Changes to a minibinder against a DegV domain-containing protein

The target is a DegV domain-containing protein from Bacillota.

Target sequence: MDTLADLRDGGMGIDALRGWALDHRLTLHHWFFSTDLTFYVKGGRISKAAGWFGTALKICPLLNMDDTGHLRPRFKIRGKGKVTREIVSKMEKHAEGGLDYSGKCYICHSACYEDARRVADLVEEKFKKLYGKPEIYNIGTTIGAHTGPGTVAMFFFGDKREE

Starting binder sequence: DMERFLRNFEKAYKRALKLVEGAEDPKSEEVKRKIMAILRRYLPELFEDMSDEEAEEIYRRVNAFLRAYLASQ

Here is the predicted structure of the unmutated complex.
Amino acid sequence: MDTLADLRDGGMGIDALRGWALDHRLTLHHWFFSTDLTFYVKGGRISKAAGWFGTALKICPLLNMDDTGHLRPRFKIRGKGKVTREIVSKMEKHAEGGLDYSGKCYICHSACYEDARRVADLVEEKFKKLYGKPEIYNIGTTIGAHTGPGTVAMFFFGDKREE
Amino acid sequence: DMERFLRNFEKAYKRALKLVEGAEDPKSEEVKRKIMAILRRYLPELFEDMSDEEAEEIYRRVNAFLRAYLASQ
Repeated sequence: MDTLADLRDGGMGIDALRGWALDHRLTLHHWFFSTDLTFYVKGGRISKAAGWFGTALKICPLLNMDDTGHLRPRFKIRGKGKVTREIVSKMEKHAEGGLDYSGKCYICHSACYEDARRVADLVEEKFKKLYGKPEIYNIGTTIGAHTGPGTVAMFFFGDKREE
Repeated sequence: DMERFLRNFEKAYKRALKLVEGAEDPKSEEVKRKIMAILRRYLPELFEDMSDEEAEEIYRRVNAFLRAYLASQ
């Protein structure tokens, strides 16, 4: 979505822009972590009380976008430090060229700039050939209502997503 | 795997809650030991490589939450 705006501003026609988006939908990686279990509570997978219990345990779910466009929980990480290292490790694993990745990295957050900043700092440290610095955006209040507060998302281009 | 984790997570919560609800002294070392045993039994992957200091912090947070939740009922 964000990359589509950049390409459109470059004068690409609407048909070509749609074609590019379809060709690249599986190479744009979307990784998310949450600093609580709100995602599972909203999905009915656990009770609200159990969700609050999970906050006491410092559980940070790590999710990605599957090839059908749905968020899938992949890992359950305890602690913000560890989940920060894990989400950046997924960029290292999947980014085009690995640590030699020269594209852009986009980071969004919902009411947790400090957590997003920590991810950005680690990406800068590990990805020496990154195009510029990771760009940090706040997820708007409308979108934030769907993701919940305490969510950090990271976007980069890499290998073709297969699930 | 995730379904099993979430089921075990709910069980750990319910067992720890019941333990604290029935305790004469919810802050006792016996309750602490039992809470940590429940967490390690049901959620072992979350407590790998846990230091004594980390375990103490987790216990304090869990016990405080459970006591506050029971007081709100």

All structures and binding effects described here are computed, and none has been measured.

The first mutant, M2F, shows no departure in predicted affinity from the starting design. In the binder's first helix, M2 rests against target Y40. Phenylalanine keeps that contact and also reaches target P61, P73 and K76, but the wider footprint brings no evident gain, and methionine stays.

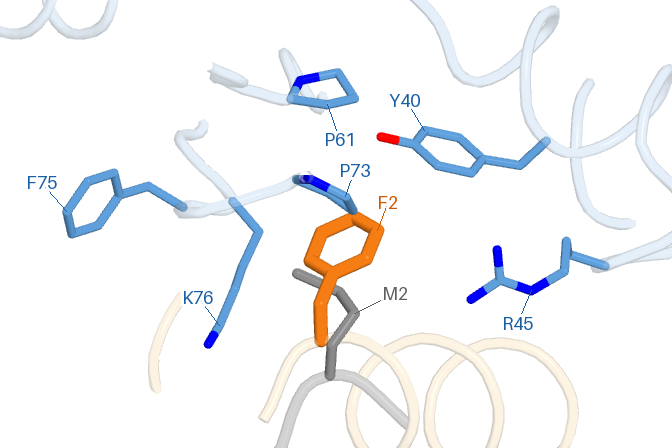
M2F is shown with target Y40, P61, P73 and K76, with the old side chain in gray, the new one in orange and target residues in blue. Here and below, any dashes link polar atoms that lie close in one sampled model; the text counts only contacts that most of the models share.

L46I is expected to leave binding about the same. Binder L46, in the third helix, lies against target I59 and K76. Isoleucine keeps I59 and trades K76 for R78, while binder E45 forms a salt bridge with K76. The two similarly sized hydrophobic residues appear interchangeable here, and leucine is kept.

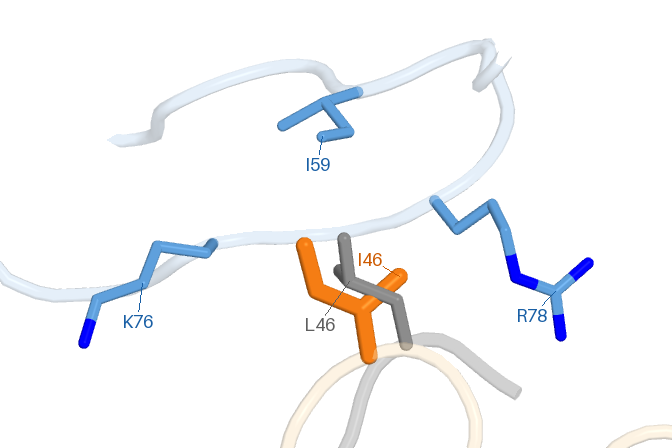
L46I is shown with target I59, K76 and R78.

What F9K does, in the model, is reduce binding. Binder F9 projects from the first helix into a nonpolar patch formed by target L37, A50, F53, G54, L57 and I59. With lysine, the complex cannot be placed reliably, so its new contacts are unknown. A likely cause is the cost of burying a charge with no acidic partner. The change is dropped.

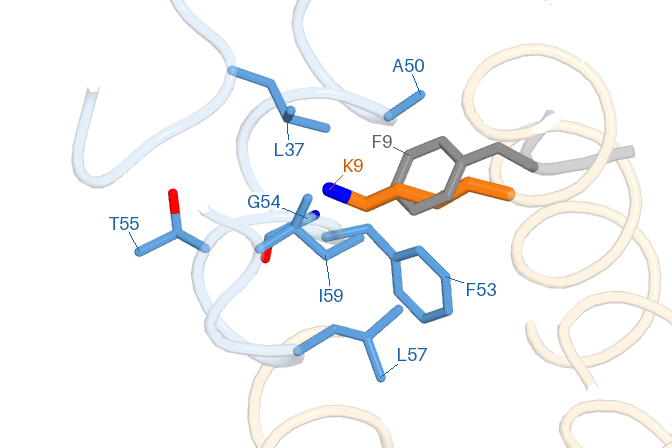
F9K, laid onto the earlier design's pose, is shown with target L37, A50, F53, G54, L57 and I59.

For I58Y, computed affinity stays level with the best design so far, still the starting sequence. Binder I58, in the fourth helix, contacts target L57. Tyrosine retains this contact, adds a hydrogen bond to the L57 backbone and lies against target R78. Binder M2 and E45 also pick up target K76. These additions yield no net benefit, and the change is not kept.

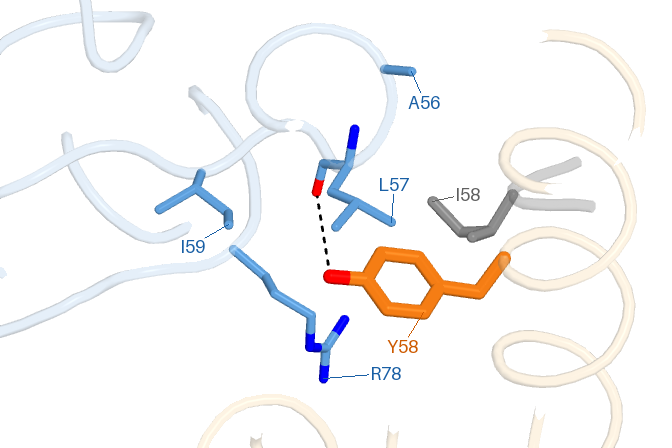
I58Y is shown with target A56, L57, I59 and R78.

I58A is predicted to strengthen binding. Alanine gives up the packing of isoleucine on target L57 and only grazes L57 and R78. Elsewhere, binder M2 gains target K76 and binder Y69 gains target W52. A small side chain may let the helices settle more favorably on the target, although the local contacts alone do not explain the gain. This mutant becomes the best design so far, and I58A is carried forward.

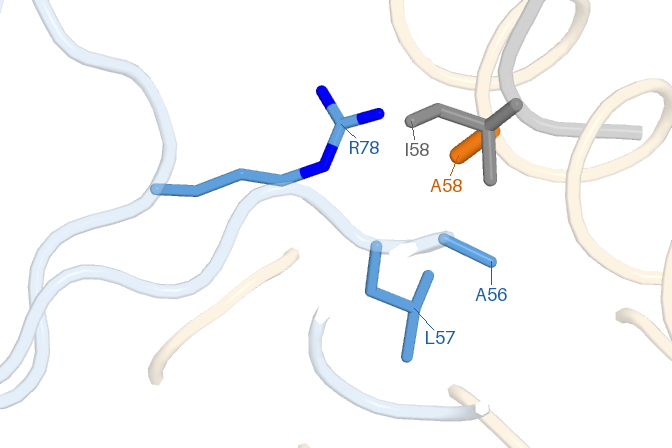
I58A is shown with target A56, L57 and R78.

The modelled effect of M2F, now combined with I58A, is to leave binding as it was. In this background binder M2 already contacts target Y40, P73 and K76, and phenylalanine meets the same residues. Either hydrophobic side chain seems adequate, and methionine again stays.

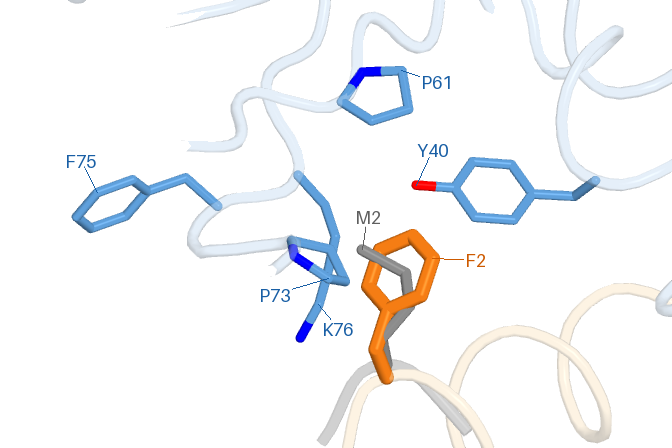
M2F in the I58A background is shown with target Y40, P73 and K76.

With E57L, predicted affinity declines from the best design so far. Binder E57, in the fourth helix, forms salt bridges with target K58 and R78, whereas leucine makes no lasting contact with the target. Binder R61 also loses its hydrogen bond to the backbone of target A56, and target K76 packs against binder E45 in place of L46. Removing the acid beside these basic residues probably accounts for the decline, and glutamate is retained.

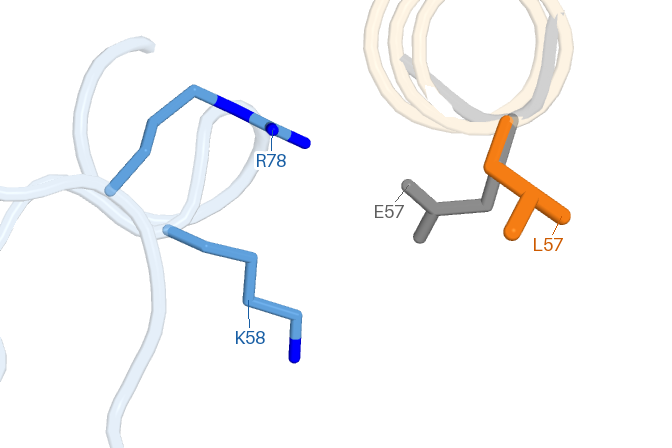
E57L is shown with target K58 and R78.

R61E is expected to weaken binding. Binder R61, a turn along from E57, hydrogen-bonds to the backbone of target A56 and lies against A56 and K58, though it sits near the like charge of target R78. Glutamate forms salt bridges with K58 and R78, but the A56 contacts disappear and binder E57 loses its own bridge to R78. The new acid may largely compete with E57 while giving up a backbone bond that it cannot donate. Arginine stays.

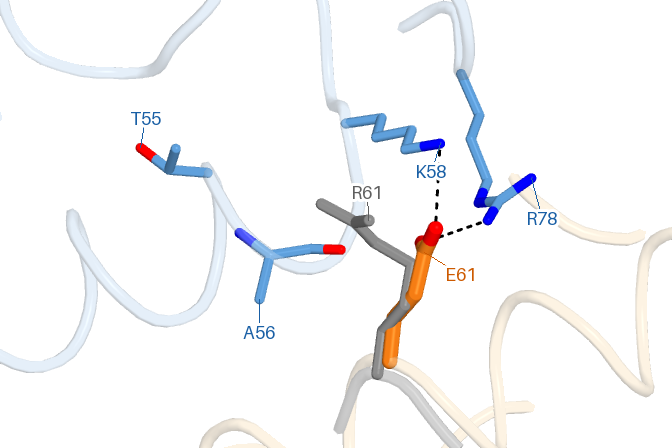
R61E is shown with target A56, K58 and R78.

What D1A does, by calculation, is leave binding essentially unchanged. Binder D1, at the amino terminus, only brushes target K76, and alanine has no persistent contact. This peripheral charge appears to contribute little, and the change is not adopted.

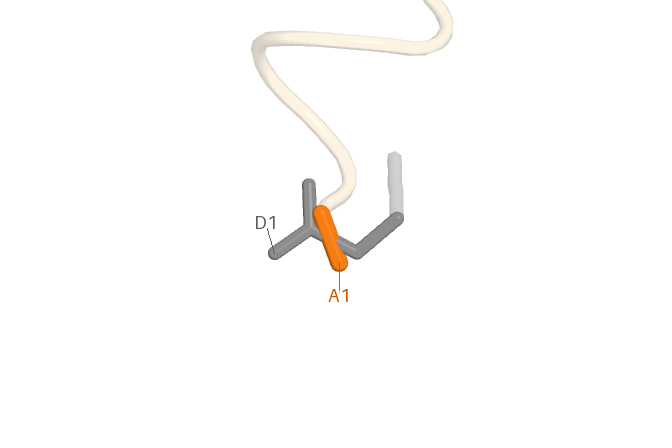
D1A is shown with no target residue close enough to be drawn.

For D49E, predicted affinity matches that of the best design so far. Binder D49 lies in a loop and has no stable contact with the target. The longer glutamate just reaches target K82, apparently too loosely to matter, so aspartate remains.

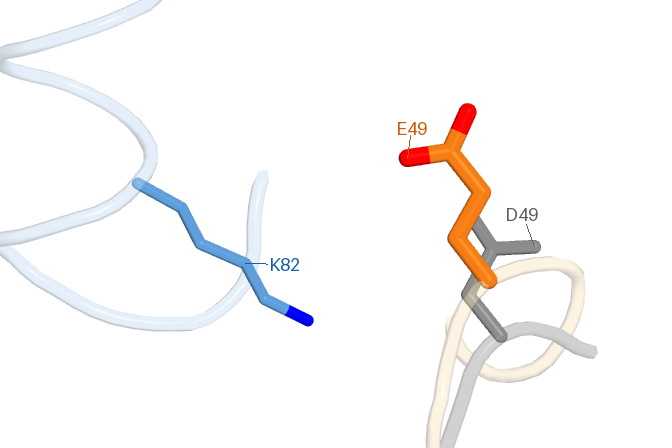
D49E is shown with target K82.

L39D is predicted to weaken binding greatly. Binder L39, in the second helix, makes only light contact with target F53, yet with aspartate no dependable arrangement of the complex emerges. So slight a contact hardly explains the size of the loss. Leucine may also support the binder's own core, where a charge would be disruptive, and aspartate is a poor helix former and a poor neighbor for an aromatic face. The change is discarded.

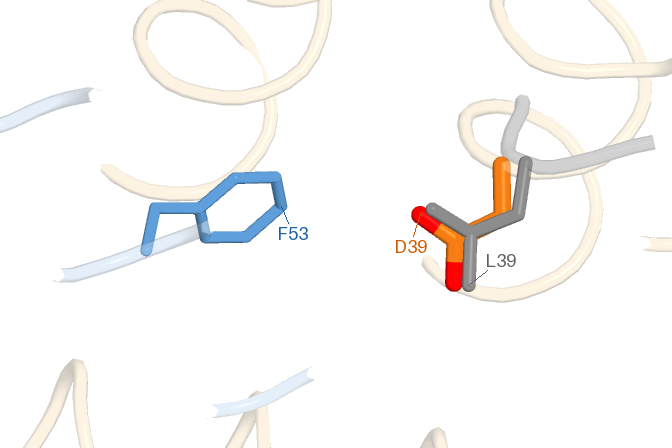
L39D is shown with target F53.

The computed effect of E57G is to reduce binding. Like leucine, glycine removes the salt bridges from binder position 57 to target K58 and R78. Binder E54 takes up R78 and binder L39 gains target L57, but binder L46, F65 and L66 lose target K76, A56 and F53, respectively. Glycine may also loosen the helix, but the decline with both replacements points to the missing carboxylate. E57 is kept.

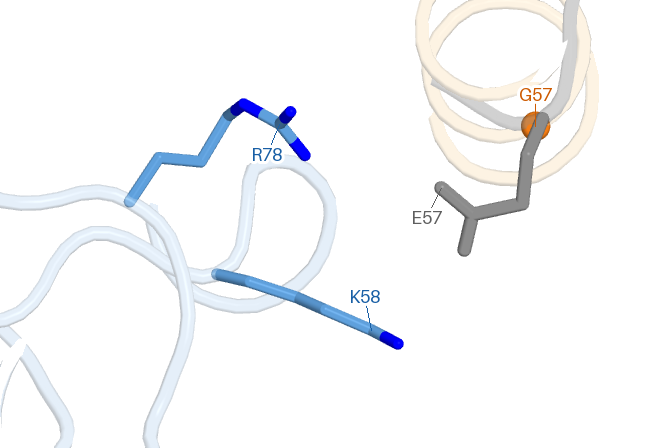
E57G is shown with target K58 and R78.

With F9L, predicted affinity shows a large improvement over the best design so far. Leucine keeps the contacts of binder F9 with target F53, G54 and I59, and gives up L37, A50 and L57. Around it, binder F5 gains target I59, and binder A16 and L39 pack against target F53. The smaller side chain plausibly lets its neighbors close in while keeping the patch nonpolar, as lysine would not. F9L is carried forward with I58A as the new best design so far.

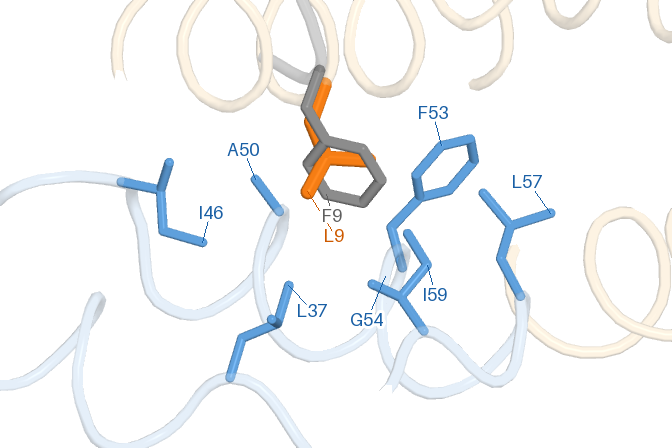
F9L is shown with target L37, A50, F53, G54, L57 and I59.

L46A is expected to weaken binding. Binder position 46 contacts target I59 with either side chain, but the surroundings shift. Binder F47 gains target L57 and R78, and binder R61 comes near the like charge of target K58. Meanwhile binder M2, R61 and Y69 lose their packing on target K76, A56 and W52, respectively. Since isoleucine was tolerated earlier, the position probably needs more hydrophobic bulk than alanine provides. Leucine stays.

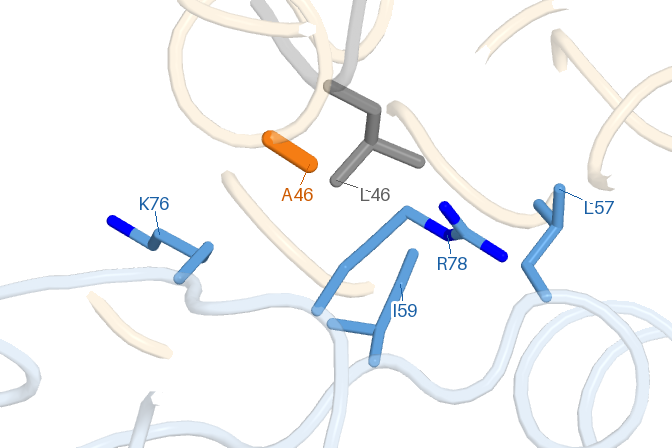
L46A is shown with target L57, I59, K76 and R78.

What E54D does, in the model, is leave binding as it was. Binder position 54, in the fourth helix, is only marginally in contact with target R78 as either glutamate or aspartate. The charge is conserved and its reach seems unimportant, so the change is not kept.

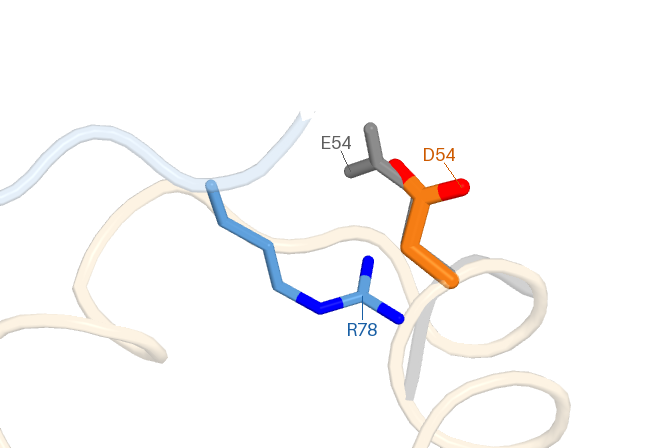
E54D is shown with target R78.

For F5N, computed affinity falls below that of the best design so far. Binder F5, in the first helix, covers target I59 and K76, whereas asparagine contacts target F75 instead. Binder M2 loses K76, binder E57 loses its salt bridges to target K58 and R78, and binder R61 nears the like charge of K58, although binder L46 gains target L57. A small polar residue probably cannot replace the ring's packing, and the disturbance seems to spread across the interface. Phenylalanine is retained.

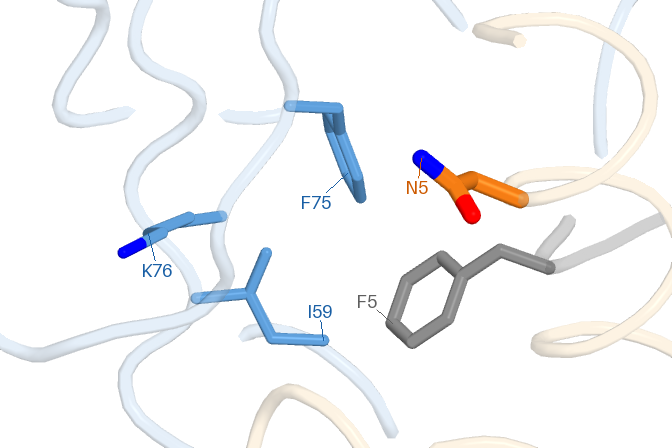
F5N is shown with target I59, F75 and K76.

The best design overall carries F9L+I58A. It is predicted to bind far better than the starting design, and its interface is modelled with confidence.

Final binder sequence: DMERFLRNLEKAYKRALKLVEGAEDPKSEEVKRKIMAILRRYLPELFEDMSDEEAEEAYRRVNAFLRAYLASQ

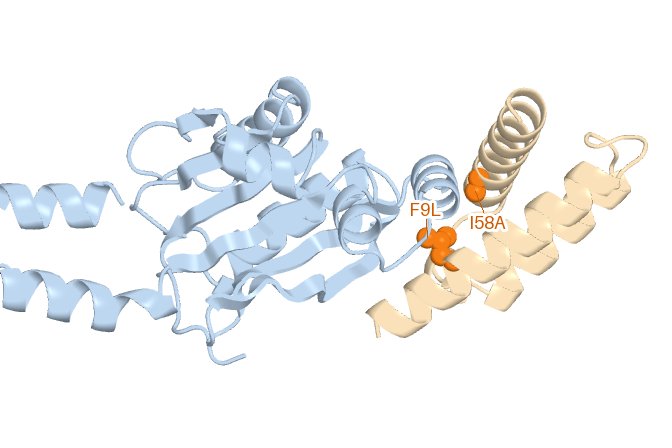
The whole final complex is shown with the target in pale blue, the binder in pale orange and the side chains that differ from the start as orange spheres.

The predictions favor a binder that covers the target's nonpolar surface at F53, L57 and I59 with hydrophobic side chains of well-matched size. Binder L9, Y13, A16, L39, V62, F65 and L66 surround target F53, while F5, L9 and L46 meet I59. Among the residues tried, leucine is favored at binder position 9 and alanine at 58, both smaller than the originals. Positions 5 and 39 do better with their phenylalanine and leucine, position 46 accepts leucine or isoleucine, and position 2 accepts methionine or phenylalanine.

Around this core, the predictions favor glutamate at binder position 57, facing target K58 and R78, and arginine at 61, bonding to the backbone of target A56. Binder E3, E10 and E45 pair with target R45, S47 and K76 in the model, though these binder positions were not varied. The changes tried at positions 1, 49 and 54 make little difference. The predictions disfavor a charge at 9 or 39, a small polar residue at 5, trimming 46 to alanine, removing the acid at 57 and reversing the charge at 61. Extra contacts alone, as with M2F and I58Y, do not ensure better predicted binding.